# Minibinder mutations against ZnuC

The target is the zinc import ATP-binding protein ZnuC from Wolbachia sp. subsp. Brugia malayi.

Target sequence: MSHESIEKNLNFVKKLNNVNDSVLKIENLALAYDNKKVLDGINISIEKGDIVTILGPNGGGKTSLMKVVAGISKNYTGSVIFADNIKISYMPQNFSISKLMPITVEYFLLNSFSKKLKKNQSVITEVIELVGIGSILKNQVLEISAGQMQLLLLAHCLIAEPDLIILDEPVSAMDINARAKFYDIIGEIAKKRLISILMTSHDLSSIVPCSDYIICINHTIYCQGKPGKIMEDRTLGEIFSSYIAK

Starting binder sequence: MTEEERLLAALDRMEEEVEALEADPDADQDIASWLKYRLQRIRKDGDLDPEHMEFLEDIVEKLMEEARRNR

A model of the two together, with the target as the first chain:
């Protein structure tokens, strides 16, 4: 096989496998609803074990992007390329199952998986301990706080043993202490278990301590970098003040 | 009809109902998105667990009832 033929075969495979150190690569993603652009020209790469935060205003396309990555929104152009055999877990914004069903936390966890996953009792026990929800297992889901609900959903994501977790505005309803606890847990997960995390937020100050990389989106990417760079960038601060204040 | 065929028919029905819920502005879109994701996982993995699917069916039904009340 010639050198050029090998390179061409590698280029085709690279659309699928050019992410050997990456779990996700998004290239030139665009999405529109009723001829209104929601996302345009989006390029994102996520490395194994990294916490990447999508920062932007409400209505700027963050949730649409999460749905595309989760595979539940398919009306886009461009490419979304995952590492081989990647397992994804998805946590939507404002999951409020408590209004629908009078069930216990334990019942929700055990019945929201197939029997194949329930066989991993050691994983389930370990995750319950890690996330710190053991004390609420016998509570009704309608009785737990918004912060406890988000921890329950995070536990649900982890029991599936994912490579990538997608978190849409995971701490928006939490108080400061609950947010700190949540961020400590995801930091441990990302580094100690090499689980990549893609999450969204509209509040810059809350995500700086936990993020490895920040991407600022309002329909397009207008800023990106490591948290230190983002915090020191006077142009970014002025842009966010303009969007928030006006 | 085999048990597997019956469970696949139930999965097809739930997928259609969730798609209708996604188009319904009165339905909770976060739960609908979670349901769509969960149903896609079942289809991809081929893991048709009657109790797990019954749990999801109950959630779909409750979400449709809530959407009707919000109209």
């Amino acid at each position: 096989m010639s050198h050029e033929s090998i390179e061409k075969n590698l280029n085709f495979v690279k659309k699928l496998n050019n992410v050997n150190d990456s779990v996700l690569k998004i290239e030139n993603l665009a999405l529109a609803y009723d001829n209104k652009k929601v996302l345009d020209g989006i390029n994102i790469s996520i490395e194994k074990g990294d916490i990447v935060t999508i920062l932007g205003p409400n209505g700027g396309g963050k949730t649409s992007l999460m749905k595309v990555v989760a595979g539940i929104s398919k009306n886009y152009t461009g490419s979304v390329i995952f590492a081989d055999n990647i397992k994804i877990s998805y946590m939507p914004q404002n999951f409020s199952i408590s209004k629908l069903m009078p069930i216990t936390v334990e019942y929700f966890l055990l019945n929201s998986f197939s029997k194949k996953l329930k066989k991993n009792q050691s994983v389930i026990t370990e995750v319950i301990e890690l996330v710190g929800i053991g004390s609420i297992l016998k509570n009704q889901v309608l009785e737990i706080s918004a912060g406890q609900m988000q921890l329950l959903l995070l536990a649900h994501c982890l029991i599936a043993e994912p490579d990538l977790i997608i978190l849409d505005e995971p701490v928006s309803a939490m108080d400061i202490n609950a947010r700190a606890k949540f961020y400590d847990i995801i930091g441990e997960i990302a580094k100690k278990r090499l689980i990549s995390i893609l999450m969204t937020s509209h509040d810059l100050s809350s995500i700086v301590p936990c993020s490895d990389y920040i991407i600022c989106i309002n329909h397009t990417i207008y800023c990106q970098g490591k948290p230190g760079k983002i915090m020191e960038d006077r142009t970014l601060g002025e842009i966010f003040s303009s969007y928030i204040a006006k | 009809m085999t048990e597997e065929e019956r469970l696949l028919a139930a999965l097809d029905r739930m997928e259609e109902e969730v798609e209708a819920l996604e188009a319904d502005p009165d339905a909770d879109q976060d739960i609908a998105s979670w349901l769509k994701y969960r149903l896609q996982r079942i289809r991809k993995d081929g893991d048709l667990d009657p109790e797990h699917m019954e749990f999801l069916e109950d959630i779909v039904e409750k979400l449709m009832e809530e959407a009707r009340r919000n109209r």

All structures and effects on binding here come from computational prediction, not from laboratory measurement.

## Mutant 1

Problem: What would you expect Phe55→Arg/Leu63→Tyr/Glu66→Tyr in the starting binder to do to binding?

Solution: Probably weaken it greatly, so the start remains the parent sequence. The binder's Phe55, on helix 3, lies against target Ile103, Tyr107 and Phe108, while positions 63 and 66 meet target Leu100. The mutant cannot be placed reliably. A charge in that hydrophobic patch is a plausible cause, though three mutations arrive together.

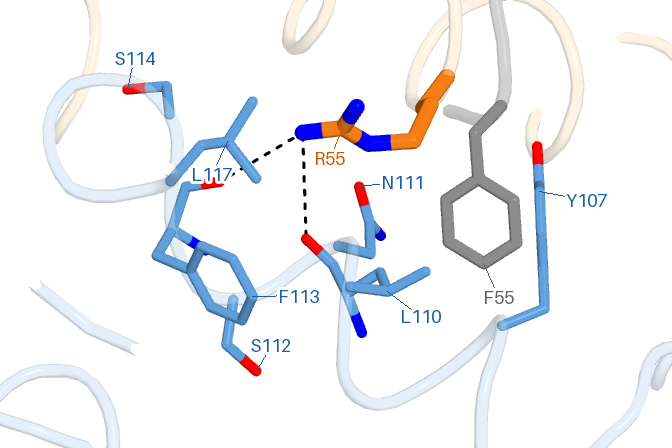
Phe55→Arg near target Tyr107, Asn111 and Ser112, with the old side chain gray, the new orange and target residues blue. These views use one predicted model apiece and draw its polar contacts as dashes; a bond that most other predictions lack is treated as absent in the text.

## Mutant 2

Problem: What's the verdict on Leu63→Ala?

Solution: Neutral: predicted binding hardly changes, and the parent sequence stays. Alanine only grazes target Leu100, where leucine rests against it, suggesting that this contact is dispensable.

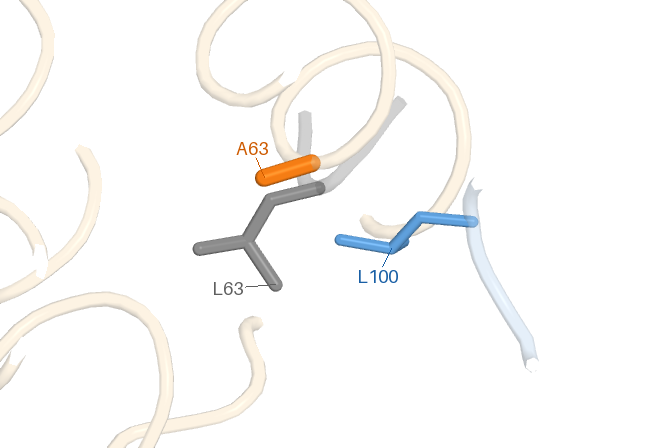
Leu63→Ala beside target Leu100.

## Mutant 3

Problem: Is this binder improved by Tyr37→Gln/Glu51→Tyr?

Solution: It appears not; predicted binding worsens sharply, and neither is kept. On binder helix 2, Tyr37 lies against target Ser89 and Tyr90 and hydrogen-bonds to the target's Ile88 backbone, whereas binder Glu51 only brushes target Lys118. Losing the ring at 37 seems the likelier cause, but the mutant's placement is uncertain.

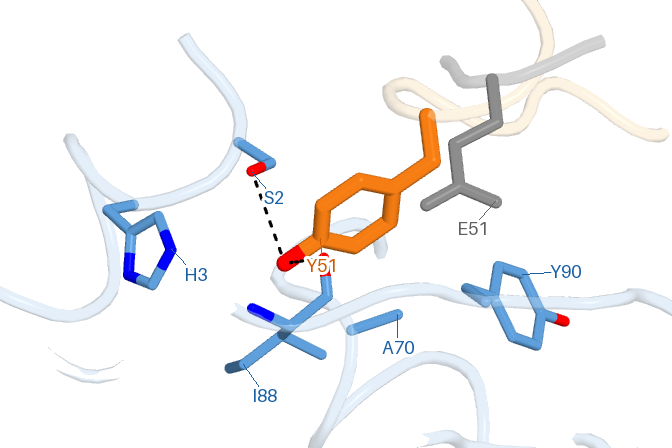
Glu51→Tyr, with the parent overlaid on the mutant's pose and target Ala70, Ile88 and Tyr90 drawn.

## Mutant 4

Problem: How does binding shift, if at all, with Glu3→Arg/His52→Leu?

Solution: It shifts slightly upward in the prediction, making this the parent sequence. Position 3, on helix 1, has no lasting target contact either way. On helix 3, Leu52 gives up histidine's hydrogen bond to the target's Ser112 backbone but still nestles against target Ser112, Phe113 and Ser114. Binder Arg38 gains a hydrogen bond to target His156. A nonpolar side chain may suit this target loop, although leucine's effect is not isolated.

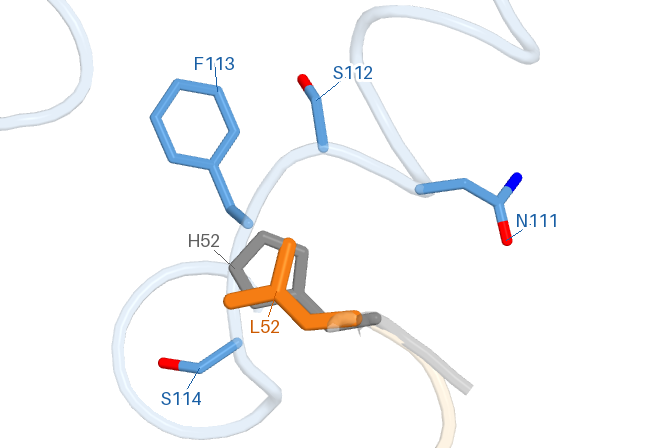
His52→Leu beside target Ser112, Phe113 and Ser114.

## Mutant 5

Problem: What should Ile59→Val do to binding strength, if anything?

Solution: Probably next to nothing, so the parent sequence stands. One carbon shorter, this helix 3 side chain nearly loses touch with target Ile97 and Met101. New contacts along binder helix 2 may compensate.

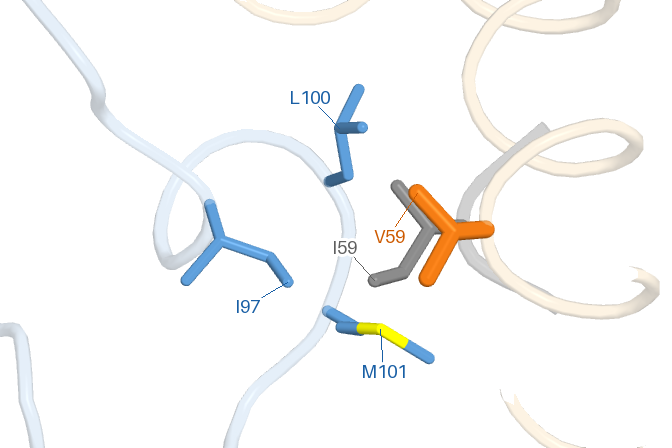
Ile59→Val near target Ile97, Leu100 and Met101.

## Mutant 6

Problem: What's your judgement of Lys36→Ala/Tyr37→Asn/Leu63→Ile?

Solution: Unfavourable, with far weaker predicted binding; all three are dropped. Binder Ala36 loses lysine's packing and backbone hydrogen bond with target Ile72. Binder Asn37 bonds to the backbone of target Ala70 instead of Ile88, and position 63 still meets target Leu100. As in mutant 3, a smaller polar residue replaces the ring at 37, a possible shared cause.

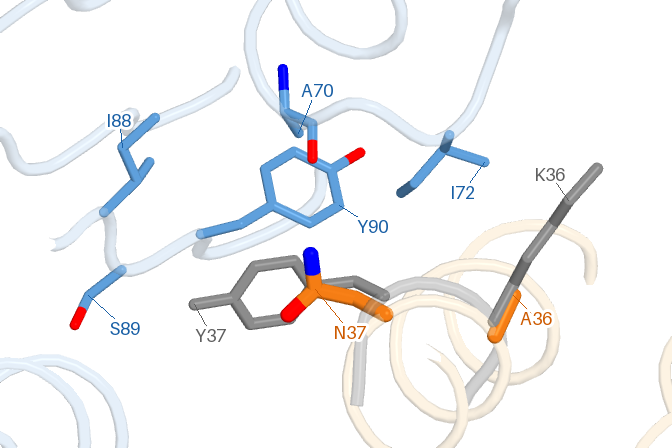
Tyr37→Asn/Lys36→Ala near target Ala70, Ile72, Ile88 and Tyr90.

## Mutant 7

Problem: Does Asp30→Gln/Trp34→Ile/Lys62→Arg improve the binder?

Solution: Apparently not; modelled binding is far worse, and the parent sequence is retained. On binder helix 2, Trp34 fits against target Pro92, Phe95 and Phe108, a patch isoleucine may be too small to cover. Yet binder Asp30 meets target Gln93 and Asn94, and binder Lys62 meets target Leu100 and Met101, so either could contribute. The mutant yields no trustworthy arrangement to inspect.

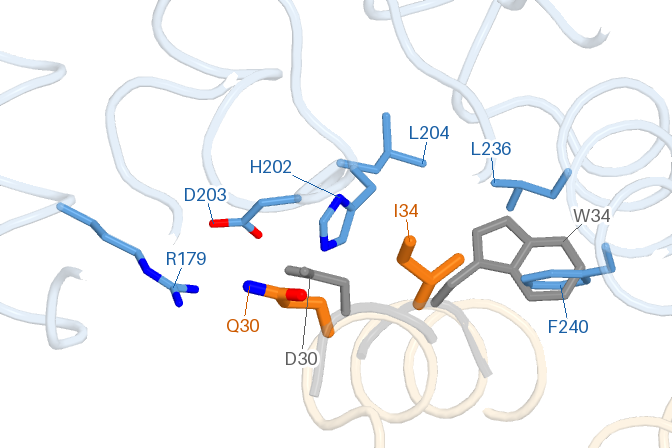
Trp34→Ile/Asp30→Gln, with the parent overlaid on the mutant's pose and target His202, Leu204 and Phe240 drawn.

## Mutant 8

Problem: Can you tell which way binding moves, if either, with Glu66→Gln?

Solution: It is predicted to move slightly upward, and Gln66 joins the parent sequence. Both side chains rest on target Leu100. The mutation removes a negative charge, but the contacts do not explain the gain.

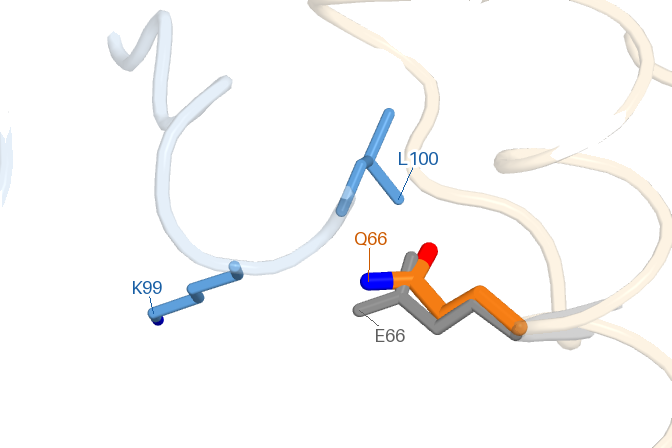
Glu66→Gln beside target Lys99 and Leu100.

## Mutant 9

Problem: What effect would you expect from Glu16→Arg/Arg41→Lys/Ile59→Val?

Solution: Almost none on computed binding, and nothing carries forward. Position 16 makes no steady contact, binder Lys41 merely grazes target Ile88, and valine keeps isoleucine's contact with target Ile97. Position 59 again tolerates the smaller branched residue.

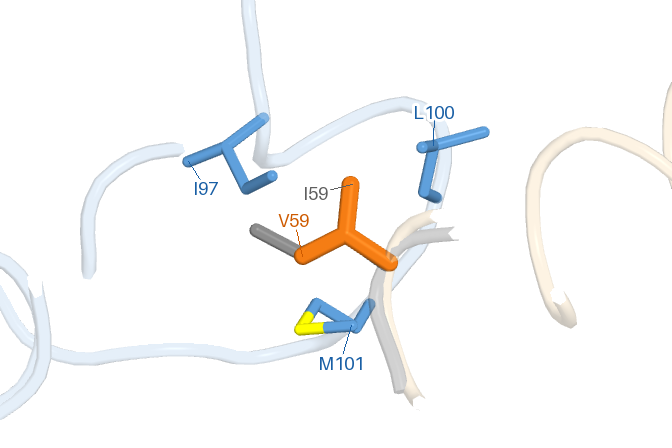
Ile59→Val with target Ile97, Leu100 and Met101.

## Mutant 10

Problem: What's the verdict on Tyr37→Phe/Leu52→His?

Solution: Unfavourable: predicted binding weakens, so the parent sequence stays. Lacking the hydroxyl, binder Phe37 loses its hydrogen bond to target Ile88 but packs against that residue and target Ala70. Binder His52 regains its bond to the target's Ser112 backbone. Elsewhere, binder Ile31 and Trp34 lose target Leu100 and Phe108, respectively. Undoing mutant 4's leucine may contribute, but the pair cannot settle that.

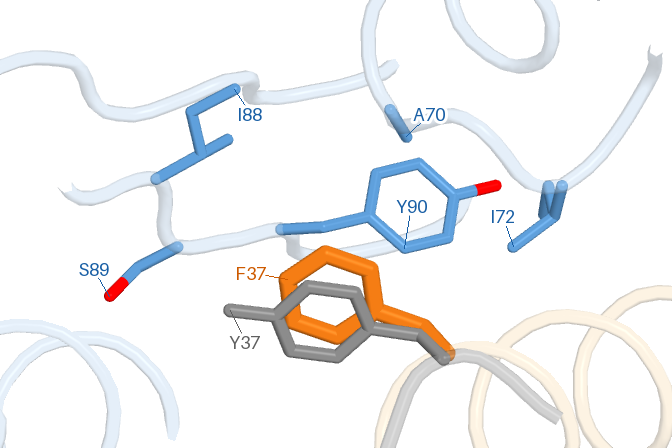
Tyr37→Phe among target Ala70, Ile72, Ile88, Ser89 and Tyr90.

## Mutant 11

Problem: Is the binder any better with Gln40→Ile/Gln66→Val?

Solution: It appears not; predicted binding holds level, and neither is adopted. On helix 2, Ile40 settles against target Ile72, which glutamine only skims, but binder Lys36 loses its backbone hydrogen bond there, perhaps cancelling the benefit. Valine preserves the contact with target Leu100.

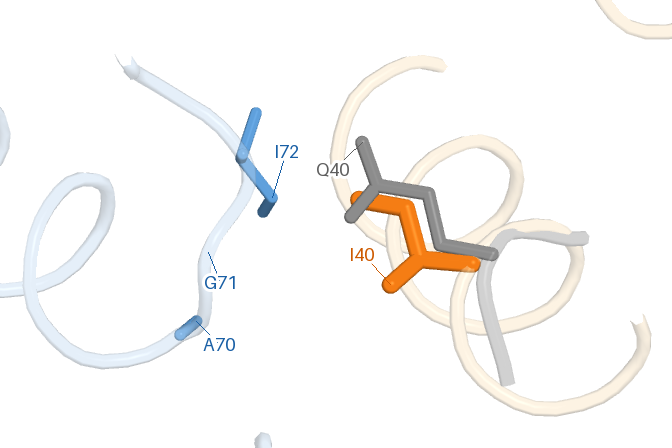
Gln40→Ile beside target Ala70, Gly71 and Ile72.

## Mutant 12

Problem: How does binding respond to Asp30→Phe/Ile31→Asn/Trp34→Ile?

Solution: It falls steeply in the prediction, and the mutant, which finds no dependable placement, is discarded. In the parent sequence, Asp30 bonds to the target's Asn94 backbone, Ile31 meets target Phe95 and Leu100, and Trp34 covers the neighbouring aromatic patch. Both mutants carrying Ile34 fare badly, implicating the lost tryptophan without isolating it.

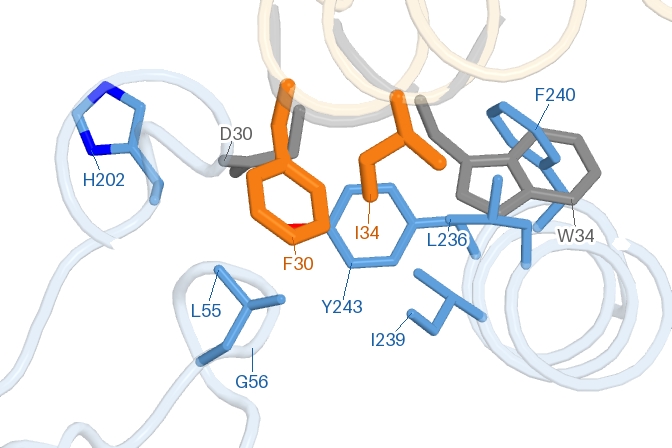
Asp30→Phe/Trp34→Ile, with the parent overlaid on the mutant's pose and target Leu55, His202 and Phe240 drawn.

## Mutant 13

Problem: What might Asp49→Thr do to the strength of binding?

Solution: Essentially nothing is predicted, so aspartate stays. This binder loop residue touches target Ser114 and hydrogen-bonds to the target's Lys115 backbone. Threonine scarcely reaches either, suggesting that neither contact is essential.

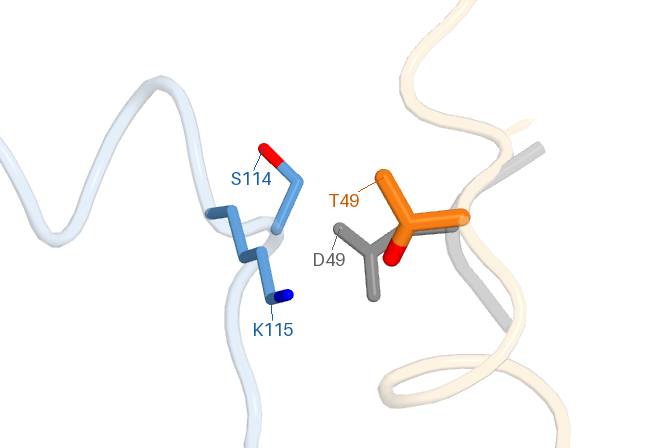
Asp49→Thr beside target Ser114 and Lys115.

## Mutant 14

Problem: How would you judge Leu52→Thr/Gln66→Met?

Solution: Unfavourably, as modelled binding is weaker; the parent sequence continues. Methionine keeps the contact with target Leu100, while threonine trades leucine's packing for hydrogen bonds to the backbone of target Phe113 and Ser114. Binder Arg38 and Asp49 each lose a hydrogen bond. The new bonds may not repay these combined losses.

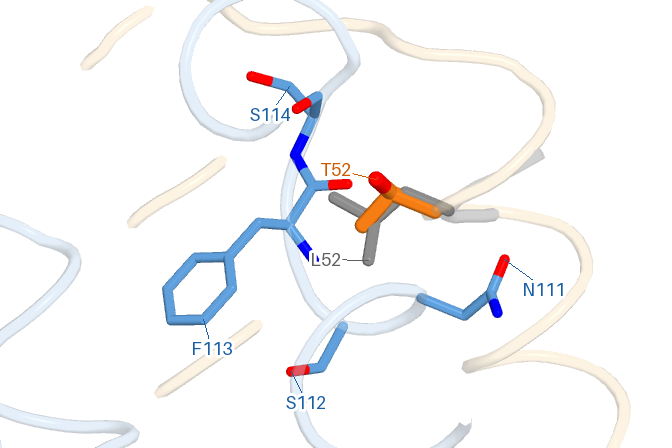
Leu52→Thr near target Ser112, Phe113 and Ser114.

## Mutant 15

Problem: Is this binder improved by Lys36→Glu?

Solution: Seemingly not; computed binding is about the same, and lysine remains. Glutamate still lies against target Ile72, exchanging the backbone hydrogen bond there for a salt bridge with target Lys74. One polar interaction plausibly replaces the other.

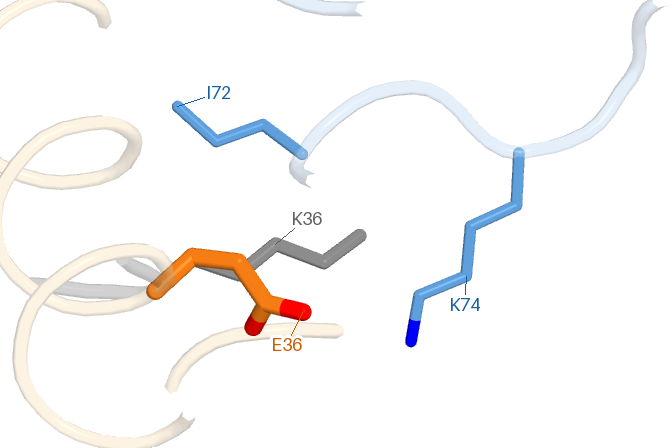
Lys36→Glu beside target Ile72 and Lys74.

## Mutant 16

Problem: Does binding shift with Leu52→Ser/Lys62→Ser, and if so, how?

Solution: Predicted binding barely shifts, and the parent sequence is kept. The binder itself moves: its Ser52 leaves leucine's contacts to touch target Asn111 and hydrogen-bond to target Lys118, while position 62 passes from target Leu100 to Met101. This repositioning may explain why losing leucine is tolerated here.

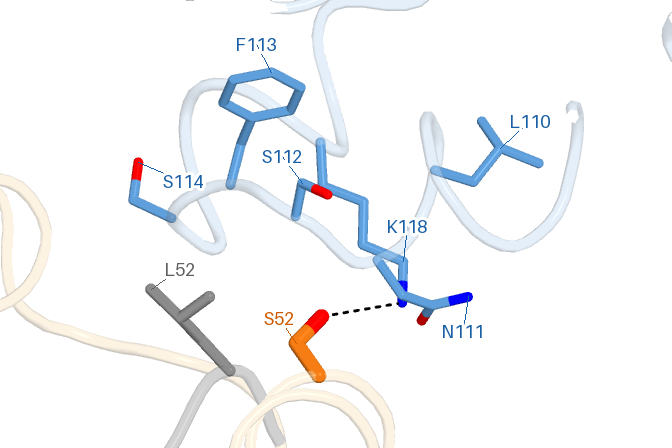
Leu52→Ser with target Asn111, Phe113 and Lys118.

## Mutant 17

Problem: What would you expect Glu22→Trp/Lys62→Leu to do to binding?

Solution: Very little, by the prediction, and neither is retained. Binder Trp22 reaches target Lys67 and Ile72, where glutamate only brushes the latter, and position 62 switches from target Leu100 to Ile97. However, binder Ile31, Ser33 and Trp34 each lose a contact, possibly offsetting the added hydrophobic surface.

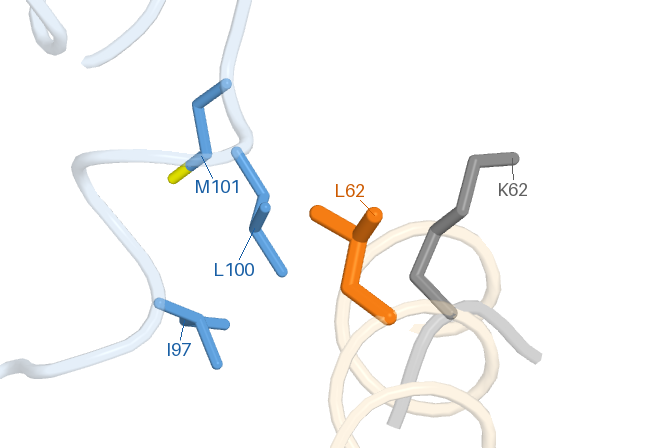
Lys62→Leu near target Ile97, Leu100 and Met101.

## Mutant 18

Problem: What's the verdict on Tyr37→Phe/Arg38→Gln/Asp58→Glu?

Solution: Favourable: predicted binding improves, and all three are kept. Binder Phe37 again exchanges a hydrogen bond for wider packing that includes target Ala70 and Ile88. Its neighbour Gln38 gives up arginine's hydrogen bonds to target Ser112 and His156, while the longer Glu58 on binder helix 3 lies against target Met101, which aspartate only grazes. Better packing may outweigh the lost bonds, but Phe37 also appears in the poorer mutant 10, so the credit belongs to the combination.

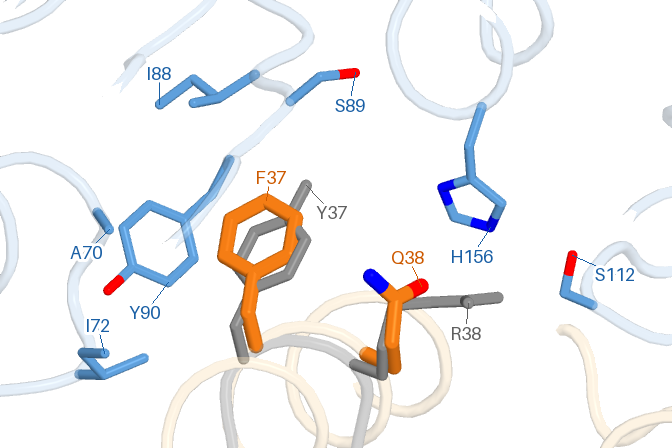
Tyr37→Phe/Arg38→Gln with target Ala70, Ile88, Tyr90, Ser112 and His156.

## What ZnuC asks of a binder

Mutant 18 is the best overall and is predicted to be far better than the start. It carries Glu3→Arg/Tyr37→Phe/Arg38→Gln/His52→Leu/Asp58→Glu/Glu66→Gln.

Final sequence: MTREERLLAALDRMEEEVEALEADPDADQDIASWLKFQLQRIRKDGDLDPELMEFLEEIVEKLMEQARRNR

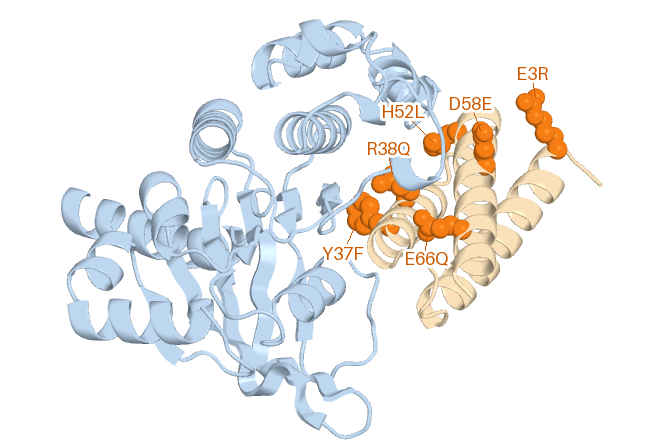
The final complex, with the target pale blue, the binder pale orange and side chains that differ from the start as orange spheres.

The predictions favour three aromatic anchors on binder helices 2 and 3. Trp34 covers target Pro92, Phe95, Phe108 and His156; a ring at 37 lies by target Ile72 and Tyr90; and the binder's Phe55 meets target Ile103, Tyr107 and Phe108. Every mutant that removes one of these rings fares far worse, though always with other mutations present.

Around the anchors, the favoured design sets Ile31 against target Phe95 and Leu100, leucine at 52 against the target's Ser112 to Ser114 loop, and glutamate at 58 against target Met101. Glutamine is slightly preferred to glutamate at 66. Binder positions 49, 59 and 63 tolerate reduced contact, and 36 accepts either charge. The predictions argue against replacing the rings with smaller or charged side chains, and against assuming that an extra hydrogen bond or hydrophobic contact will help when others are lost in exchange.